The target is PM1466, a protein of the RutC family. The site consists mainly of a helix and the loop leading into it, with a neighbouring loop and strand at its edges.

Target sequence: MTKVIHTDNAPAAIGPYVQAVDLGNMLLTSGQIPVNPKTGEVPADIVAQARQSLENVKAIVEQAGLQVANIVKTTVFVKDLNDFAAVNAEYERFFKENNHPSFPARSCVEVARLPKDVGIEIEAIAVKA

The binder is an antibody Fv, which starts as: VH: EVQLVESGGGLVKPGGSLRLSCAASGFTFSDYWMHWVRQTPEKRLEWVATIRRDGSEQYFPDSVKGRFTISRDNAKNSLYLQMNSLRAEDTAVYYCARQLKFSYWRPGKALDVWGQGTTVTVSS VL: DIVMTQTPLSLSVTPGQPASISCKSSQRPEYEYLNKYFNWYLQKPGQSPQLLIYYISVRASGVPDRFSGSGSGTDFTLKISRVEAEDVGVYYCMQLVFYTYTFGGGTKVEIK

Predicted starting complex, target first:
Amino acid sequence: MTKVIHTDNAPAAIGPYVQAVDLGNMLLTSGQIPVNPKTGEVPADIVAQARQSLENVKAIVEQAGLQVANIVKTTVFVKDLNDFAAVNAEYERFFKENNHPSFPARSCVEVARLPKDVGIEIEAIAVKA
Amino acid sequence: EVQLVESGGGLVKPGGSLRLSCAASGFTFSDYWMHWVRQTPEKRLEWVATIRRDGSEQYFPDSVKGRFTISRDNAKNSLYLQMNSLRAEDTAVYYCARQLKFSYWRPGKALDVWGQGTTVTVSS
Amino acid sequence: DIVMTQTPLSLSVTPGQPASISCKSSQRPEYEYLNKYFNWYLQKPGQSPQLLIYYISVRASGVPDRFSGSGSGTDFTLKISRVEAEDVGVYYCMQLVFYTYTFGGGTKVEIK
């Protein structure tokens, strides 16, 4: 049975979607744009945006009773792949700080436009160990 | 043929202002991050400014931050450098340069096309 | 701030002989993959700089295979296996860390 996941520690859904669906042994998050759930603001620089998107994913994963270490796949949508090195640096720091044993499988793609004209959006798949 | 042509250089007194232009041709200008790099009389190369392909963000070294502004008009295939509060140490040949497109297998952020340069002299 | 130090400052080479230029960064970037944003440029007499090598060792389009780049950590090298007359000019290394570009001071290469 699927369960809907909701937390105030990530941006609320503003349309016909949920923050995540828990399938029992697997969690699928919605794409997280870098909105701060407390202030509603988007950081100006791409490194801060990458951190905020990842923190939003983390909040959702934790609400489902899992940890960042349970993330097995991410998809990173960027507006400009020229930010690849800067995004990678922050992404690596985030997973190391959260004790991930390795890194998730990953796709990183350039898109024409993201909601609120942000520079990055990240979604994740997590599984129970 | 891919080309970048700078213009607008000249002699200006300290404290003055100057606007440089760069006309791009032979490629899809709006696909590329663009830069200004200057070469001093001592032949040192110094990065001066960067602008994203959509113009949404700009980057500067501390030496020119707050004095220089970079902008682009993608409809006119043009890049600009507005230089204010000019100092003697800003004397240089100013180059417009194109950043190589991202490549996953060889993700270098190199400056693959340069213009001929335009000379700015800041002198009393 | 990162400082890029090139050695030698000038080099006089007999045609057909090898040449080697060293570039040393004052700091190693925090992440190994940021280390790979390292380029070489050549400025021939009376010309603008032109891209020679990027991503440490990738030759730009049209660059002859006698040019090769290598390096890791803080130490990078450009080699010319057989110097030709058209190779004269000033060679500049450059390292990019995030959005900051830093050039070396240049190495002048001349023919003996």
């Amino acid at each position: 049975m699927t369960k809907v996941i909701h937390t105030d520690n990530a941006p609320a859904a503003i349309g016909p979607y949920v923050q995540a669906v828990d399938l029992g042994n697997m969690l699928l998050t919605s794409g997280q744009i870098p909105v701060n759930p407390k202030t509603g603001e988007v950081p100006a620089d791409i490194v801060a945006q990458a951190r905020q998107s990842l923190e939003n994913v983390k909040a959702i994963v934790e609400q489902a009773g899992l940890q960042v270490a349970n993330i097995v796949k991410t998809t990173v949508f960027v507006k400009d792949l020229n930010d690849f090195a800067a995004v990678n640096a922050e992404y690596e720091r985030f997973f190391k700080e959260n004790n991930h044993p390795s890194f998730p499988a990953r796709s990183c793609v350039e898109v024409a436009r993201l909601p609120k004209d942000v520079g990055i959006e990240i979604e994740a798949i997590a599984v129970k160990a | 043929e891919v080309q970048l042509v700078e213009s607008g250089g000249g002699l200006v007194k300290p404290g003055g202002s100057l606007r440089l232009s760069c006309a791009a041709s032979g490629f899809t200008f709006s696909d590329y991050w663009m830069h200004w790099v200057r070469q001093t009389p001592e032949k040192r190369l110094e990065w001066v400014a960067t602008i994203r392909r959509d113009g949404s963000e700009q980057y500067f070294p501390d030496s020119v931050k707050g004095r220089f502004t970079i902008s682009r008009d993608n409809a006119k295939n043009s890049l600009y450098l507005q230089m204010n509060s000019l100092r003697a140490e800003d004397t240089a040949v100013y180059y417009c340069a194109r950043q190589l497109k991202f490549s996953y297998w060889r993700p270098g952020k190199a400056l693959d096309v340069w213009g001929q340069g335009t000379t700015v002299t800041v002198s009393s | 701030d990162i400082v890029m130090t090139q050695t030698p400052l000038s080099l006089s080479v007999t045609p057909g002989q090898p040449a080697s230029i060293s570039c040393k960064s004052s700091q190693r970037p925090e992440y190994e993959y940021l280390n790979k944003y390292f380029n070489w440029y050549l400025q021939k007499p009376g010309q603008s700089p032109q891209l020679l090598i990027y991503y440490i060792s990738v030759r730009a389009s049209g660059v002859p295979d006698r040019f090769s780049g290598s390096g890791s950590g803080t130490d990078f090298t450009l080699k010319i296996s057989r110097v030709e007359a058209e190779d004269v000019g000033v060679y500049y290394c450059m390292q990019l860390v995030f959005y900051t570009y830093t050039f070396g001071g240049g190495t002048k290469v001349e023919i003996k």

All structures and binding effects described here are computed predictions, not laboratory measurements. Binder residues carry the prefix H: or L: for the heavy or light chain, target residues have no prefix, and numbering is sequential along each chain.

In the starting model, the heavy chain covers the largely polar loop from Lys79 to Asp83, along with Phe84 and Glu110. The light chain lies along the helix from Ala85 to Glu92. Each variant is compared with the parent sequence, meaning the best design so far.

My read on H:D54N is a predicted loss in affinity. In the parent sequence, H:Asp54 of CDR-H2 forms a salt bridge with Lys79. Asparagine has a similar size but no charge, so the loss of that pairing is a plausible cause, although the variant cannot be placed reliably on the target.

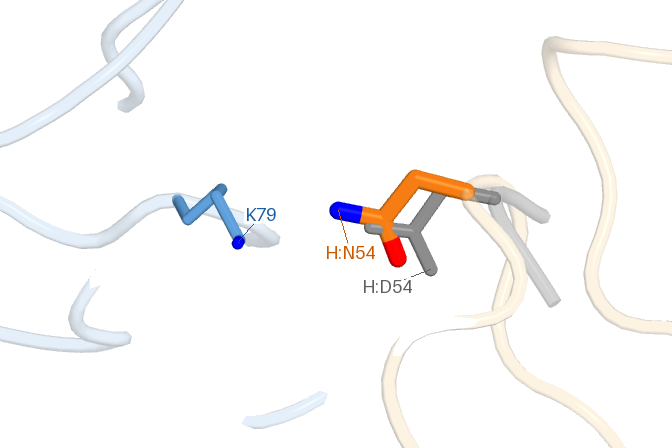
H:D54N beside Lys79, with the old side chain in gray, the new one in orange and the target in blue. Dashes in these pictures mark polar contacts in a single prediction; the discussion ignores those that don't recur across predictions.

Variant L:F98D is predicted to be strongly affinity-lowering. L:Phe98 in CDR-L3 rests against Ala86 and Ala89, whose methyl groups offer nothing to compensate a buried carboxylate. That mismatch may explain the result, but the position of the aspartate is uncertain.

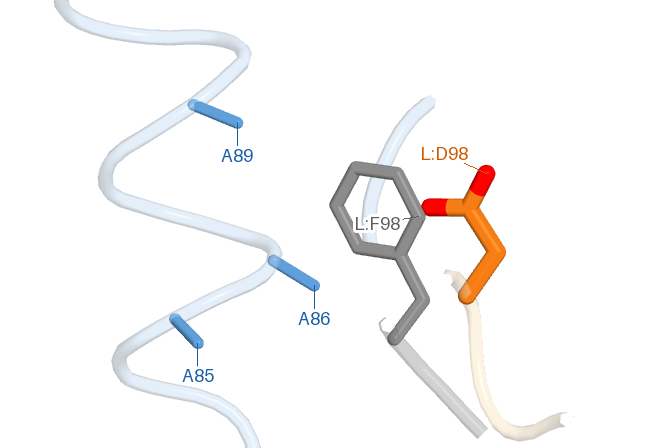
L:F98D with Ala85, Ala86 and Ala89.

The L:Y31F variant is expected to bind much more strongly. L:Tyr31 in CDR-L1 touches Ala89 and Glu92 and hydrogen-bonds to the Ala89 backbone. Phenylalanine gives up that bond, keeps both packing contacts and adds Arg93. Nearby, L:Tyr33 trades its contact with Ala85 for a hydrogen bond to Glu92. Removing the hydroxyl may let both rings settle better against the helix. This variant becomes the parent sequence.

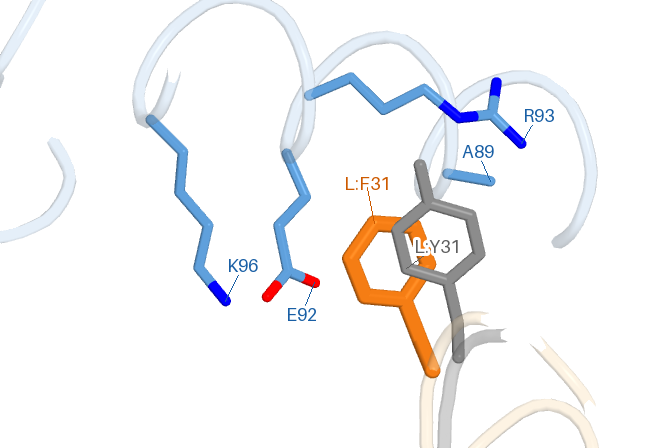
L:Y31F with Ala89, Glu92, Arg93 and Lys96.

For the variant combining H:W33N and H:F102H, predicted binding deteriorates sharply. H:Trp33 in CDR-H1 lies against Asp80 and Asn82 and hydrogen-bonds to Asp80, while H:Phe102 in CDR-H3 covers Leu81, Asn82 and Phe84. Both replacements are smaller and more polar, which probably costs packing. No dependable bound structure emerges, and the two effects cannot be separated.

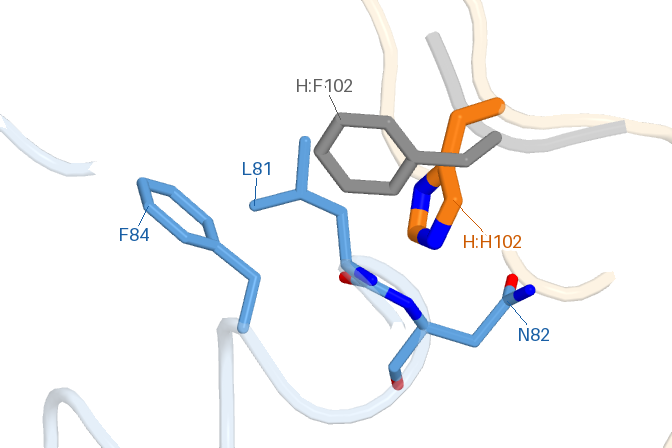
H:F102H near Leu81, Asn82 and Phe84, with the variant laid onto the parent's pose.

My read on H:Y104N with L:L34K is a large loss in predicted affinity. H:Tyr104 in CDR-H3 leans on Phe84, whereas L:Leu34 in CDR-L1 only grazes Ala85. Losing an aromatic partner for Phe84 could hurt, as could putting a charge beside the alanine patch. With the variant's placement unresolved, either remains possible.

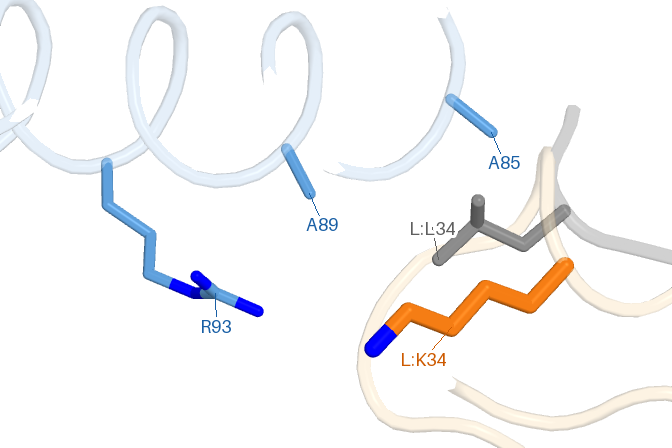
L:L34K near Ala85, Ala89 and Arg93, superimposed on the parent's pose.

Variant L:F98R is modelled as affinity-lowering. In the current parent sequence, L:Phe98 covers Ala85, Ala86 and Ala89. Arginine instead forms a salt bridge with Asp45 and touches Val47, while L:Leu34 gains packing against Ala85. These new contacts apparently do not repay leaving the alanine patch, so an added salt bridge need not mean a better design.

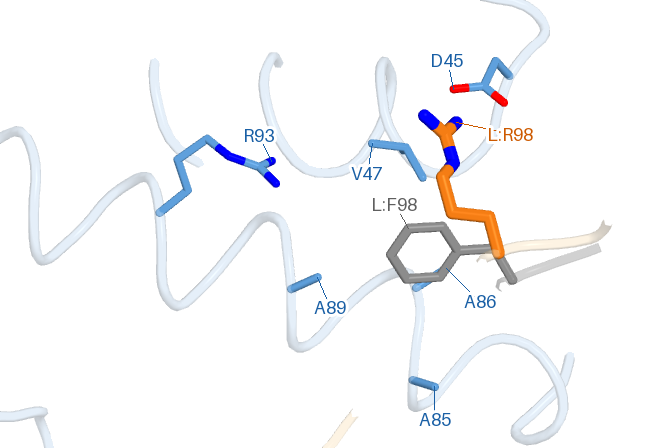
L:F98R with Asp45, Val47, Ala85, Ala86 and Ala89.

The variant with H:R53G and L:Y37L is predicted to bind far less strongly. H:Arg53 in CDR-H2 makes salt bridges to both Asp80 and Glu110, and L:Tyr37 in CDR-L1 sits against Ala85. Glycine can make neither bridge and may loosen the loop, while leucine reshapes the surface offered to Ala85. The modelled complex is too uncertain to show which matters more.

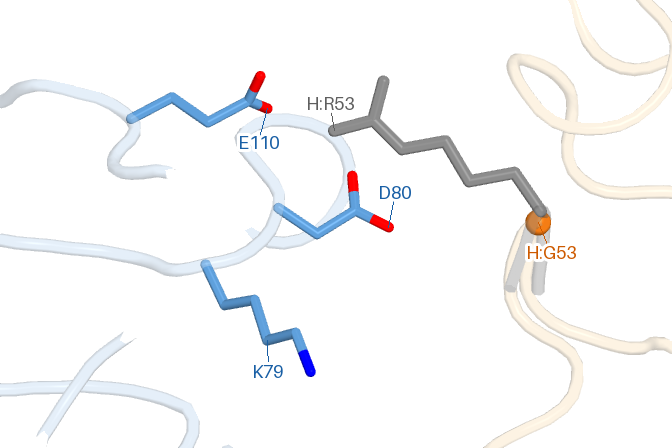
H:R53G with Lys79, Asp80 and Glu110.

For the variant pairing H:E57Q with L:Y33W, computed binding improves. H:Glu57 in CDR-H2 only brushes Ala44 and Asp45. Glutamine removes a negative charge near that aspartate and hydrogen-bonds to the Ala44 backbone.

In CDR-L1, tryptophan loses the hydrogen bonds from L:Tyr33 to the Asn88 and Ala89 backbone but keeps the one to Glu92. Its larger ring extends the packing from Asn88 to Ala85 and Ala89. Elsewhere, L:Tyr99 loses contact with Ile46. Either change could account for the gain, and both enter the parent sequence.

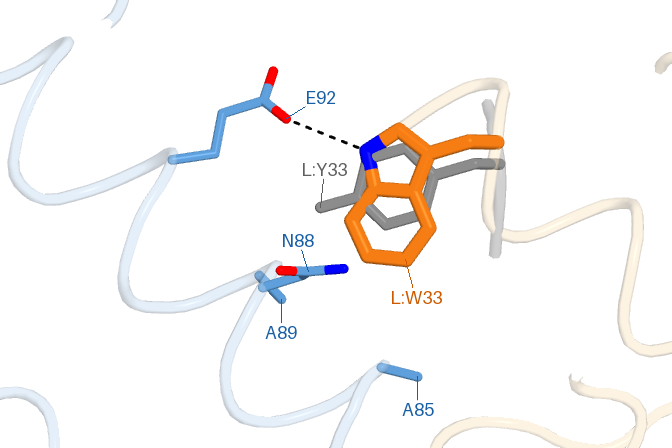
L:Y33W with Ala85, Asn88, Ala89 and Glu92.

My read on H:R53H with H:Q57V is a steep drop in predicted affinity. Histidine replaces the two salt bridges of H:Arg53 with a hydrogen bond to Asp80, and valine loses the bond to Ala44. The disturbance spreads: H:Arg52 switches from Asp83 to Asp80, H:Asp54 loses its bridge to Lys79, and H:Tyr104 leaves Phe84. Histidine is probably too short and too weakly charged to stand in for arginine, though its effect is not isolated.

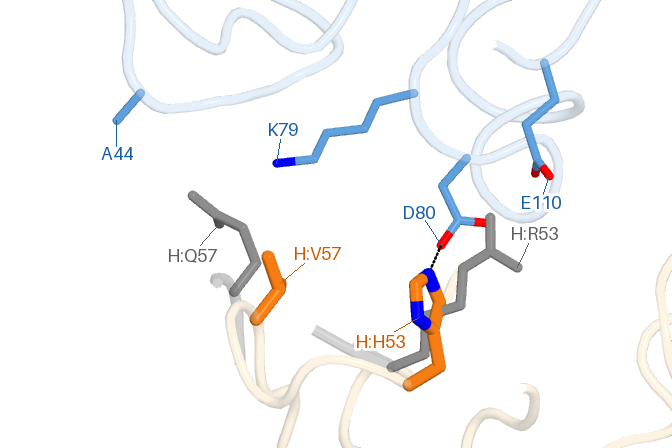
H:R53H and H:Q57V with Ala44, Lys79, Asp80 and Glu110.

The combination of H:G108D and L:I56L is predicted to be affinity-enhancing. These positions lie in CDR-H3 and CDR-L2, respectively, and neither makes a lasting contact with the target before or after. The contacts therefore do not explain the gain, although an effect on loop shape is conceivable. Both changes are carried forward.

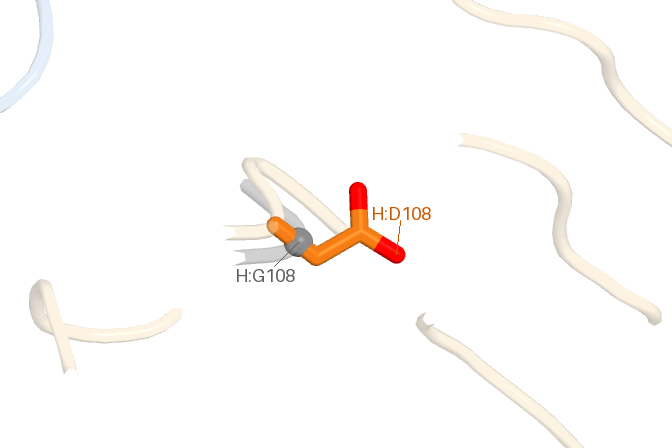
H:G108D, with no target residue close enough to be drawn.

The variant with H:K109V and L:F31N is expected to bind much less strongly. H:Lys109 in CDR-H3 hydrogen-bonds to the backbone of Asn82, a residue the short valine hardly reaches. L:Asn31 gains a hydrogen bond to Glu92 but gives up the ring's packing across Ala89, Glu92 and Arg93. Both chains lose contacts, and both losses may contribute.

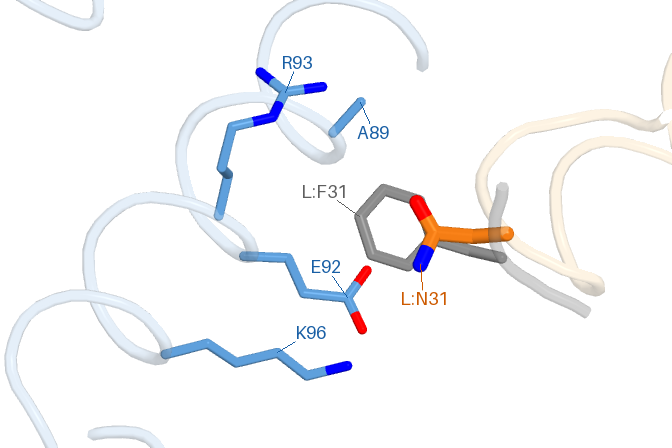
L:F31N with Ala89, Glu92, Arg93 and Lys96.

For the L:F31K variant, modelled binding deteriorates. Lysine lies along Glu92 and forms a salt bridge with it, but the contacts of L:Phe31 with Ala89 and Arg93 disappear. This single change suggests that broad coverage of the helix is worth more here than one charge pair.

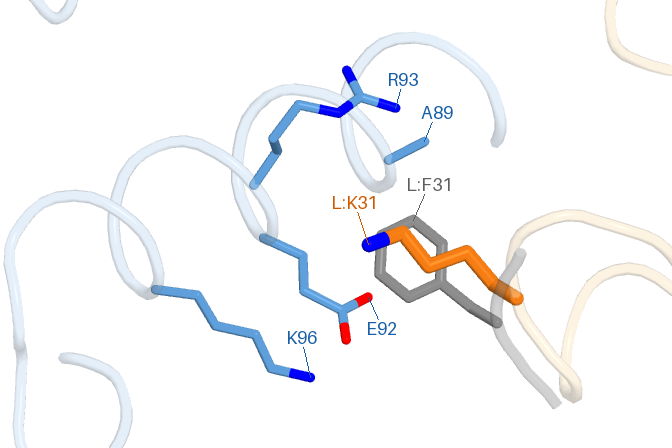
L:F31K with Ala89, Glu92, Arg93 and Lys96.

My read on H:R53A with H:Q57F is a large predicted loss in affinity. Alanine cannot bridge to Asp80 and Glu110, and the phenylalanine side chain cannot hydrogen-bond to Ala44. The variant has no trustworthy placement. All three variants lacking H:Arg53 fare much worse, which points to that arginine, although each also carries a second change.

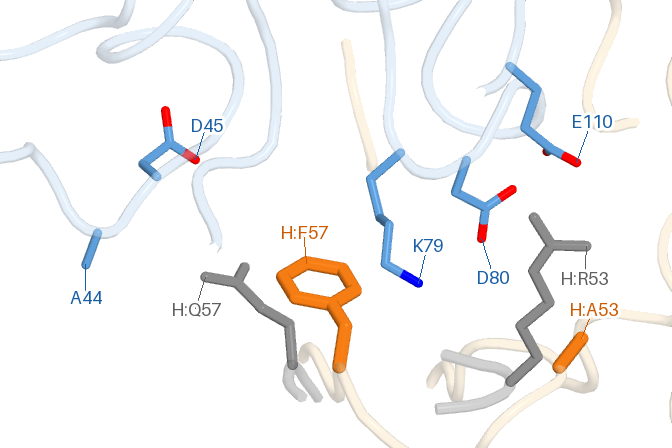
H:R53A and H:Q57F with Ala44, Asp45, Lys79, Asp80 and Glu110.

Variant L:F98I is computed to be roughly affinity-preserving. Isoleucine keeps the contacts with Ala85 and Ala86 and loses Ala89, while H:Trp33 picks up a contact with Asp83. Set beside aspartate and arginine, this suggests that the position needs a nonpolar side chain more than an aromatic one. The parent sequence retains L:Phe98.

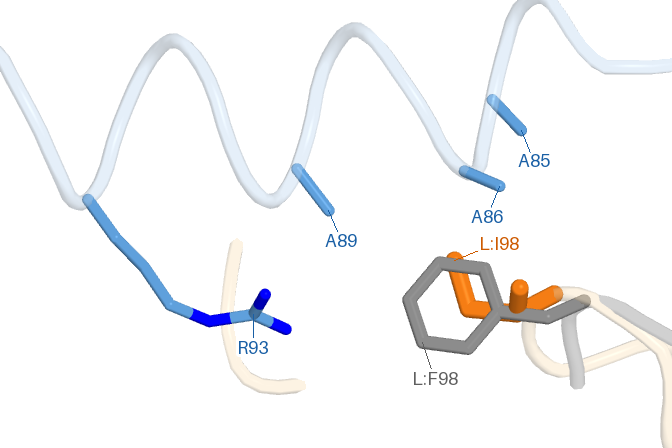
L:F98I with Ala85, Ala86, Ala89 and Arg93.

The variant with L:F31M and L:W33Y is predicted to bind less strongly. Methionine still touches Ala89 and Glu92 but misses Arg93. Tyrosine keeps the hydrogen bond to Glu92 without the tryptophan's packing against Ala85, Asn88 and Ala89. Thinner coverage of the helix is the likely cause, though the share of each change is unknown.

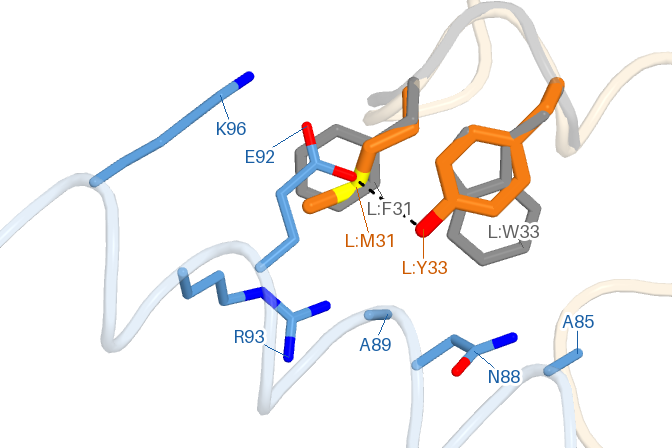
L:F31M and L:W33Y with Ala85, Asn88, Ala89, Glu92 and Arg93.

For the variant combining H:W33T and H:Q57V, predicted binding stays about the same. Threonine replaces the tryptophan's packing and its bond to Asp80 with a hydrogen bond to Asn82, and valine lets go of Ala44. Meanwhile, H:Arg52 gains packing and a salt bridge with Asp80, and H:Lys109 settles against Asn82, which may compensate. Neither H:Trp33 nor H:Gln57 appears indispensable, but the parent sequence keeps both.

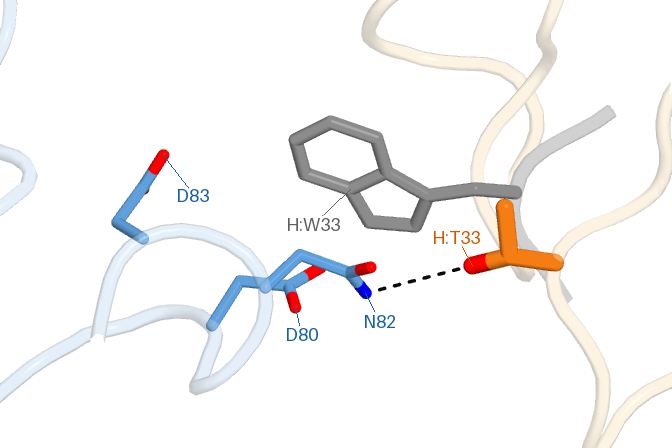
H:W33T with Asp80, Asn82 and Asp83.

The best design overall carries H:E57Q, H:G108D, L:Y31F, L:Y33W and L:I56L. It is predicted to bind far better than the start, and its interface is modelled with confidence.

Final sequence: VH: EVQLVESGGGLVKPGGSLRLSCAASGFTFSDYWMHWVRQTPEKRLEWVATIRRDGSQQYFPDSVKGRFTISRDNAKNSLYLQMNSLRAEDTAVYYCARQLKFSYWRPDKALDVWGQGTTVTVSS VL: DIVMTQTPLSLSVTPGQPASISCKSSQRPEFEWLNKYFNWYLQKPGQSPQLLIYYLSVRASGVPDRFSGSGSGTDFTLKISRVEAEDVGVYYCMQLVFYTYTFGGGTKVEIK

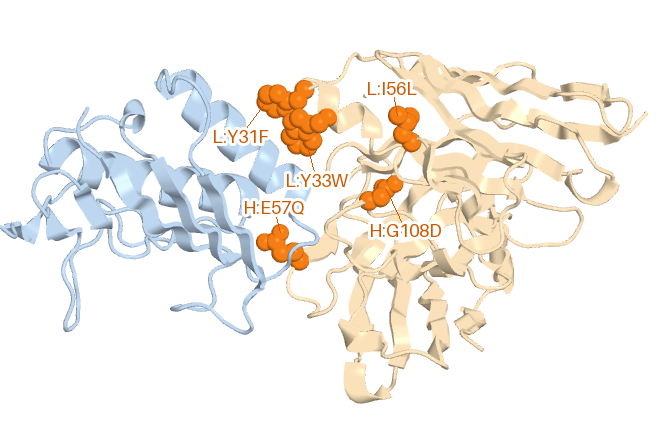
The whole final complex, with the target in pale blue, the binder in pale orange and the side chains that differ from the start as orange spheres.

Along the target's helix, the predictions favor broad, largely nonpolar side chains. The clearest case is L:Phe31 over Ala89, Glu92 and Arg93, where it outperforms both tyrosine and lysine. L:Trp33 adds packing and a hydrogen bond to Glu92, though its support comes from paired changes. Over Ala85 and Ala86, either L:Phe98 or L:Ile98 serves.

Around the polar loop, they favor matched charges: H:Arg53 reaching Asp80 and Glu110, and H:Asp54 facing Lys79. The best model also keeps H:Arg52 paired with Asp83, H:Lys109 bonded to Asn82, and H:Phe102 over Leu81 and Phe84, although none is tested alone. There appears to be more latitude at H:Trp33 and H:Gln57.

The predictions argue against shortening or neutralizing the charged residues at H:53 and H:54, and against trading the packing at L:31 or L:98 for a charge, even one that finds a salt bridge.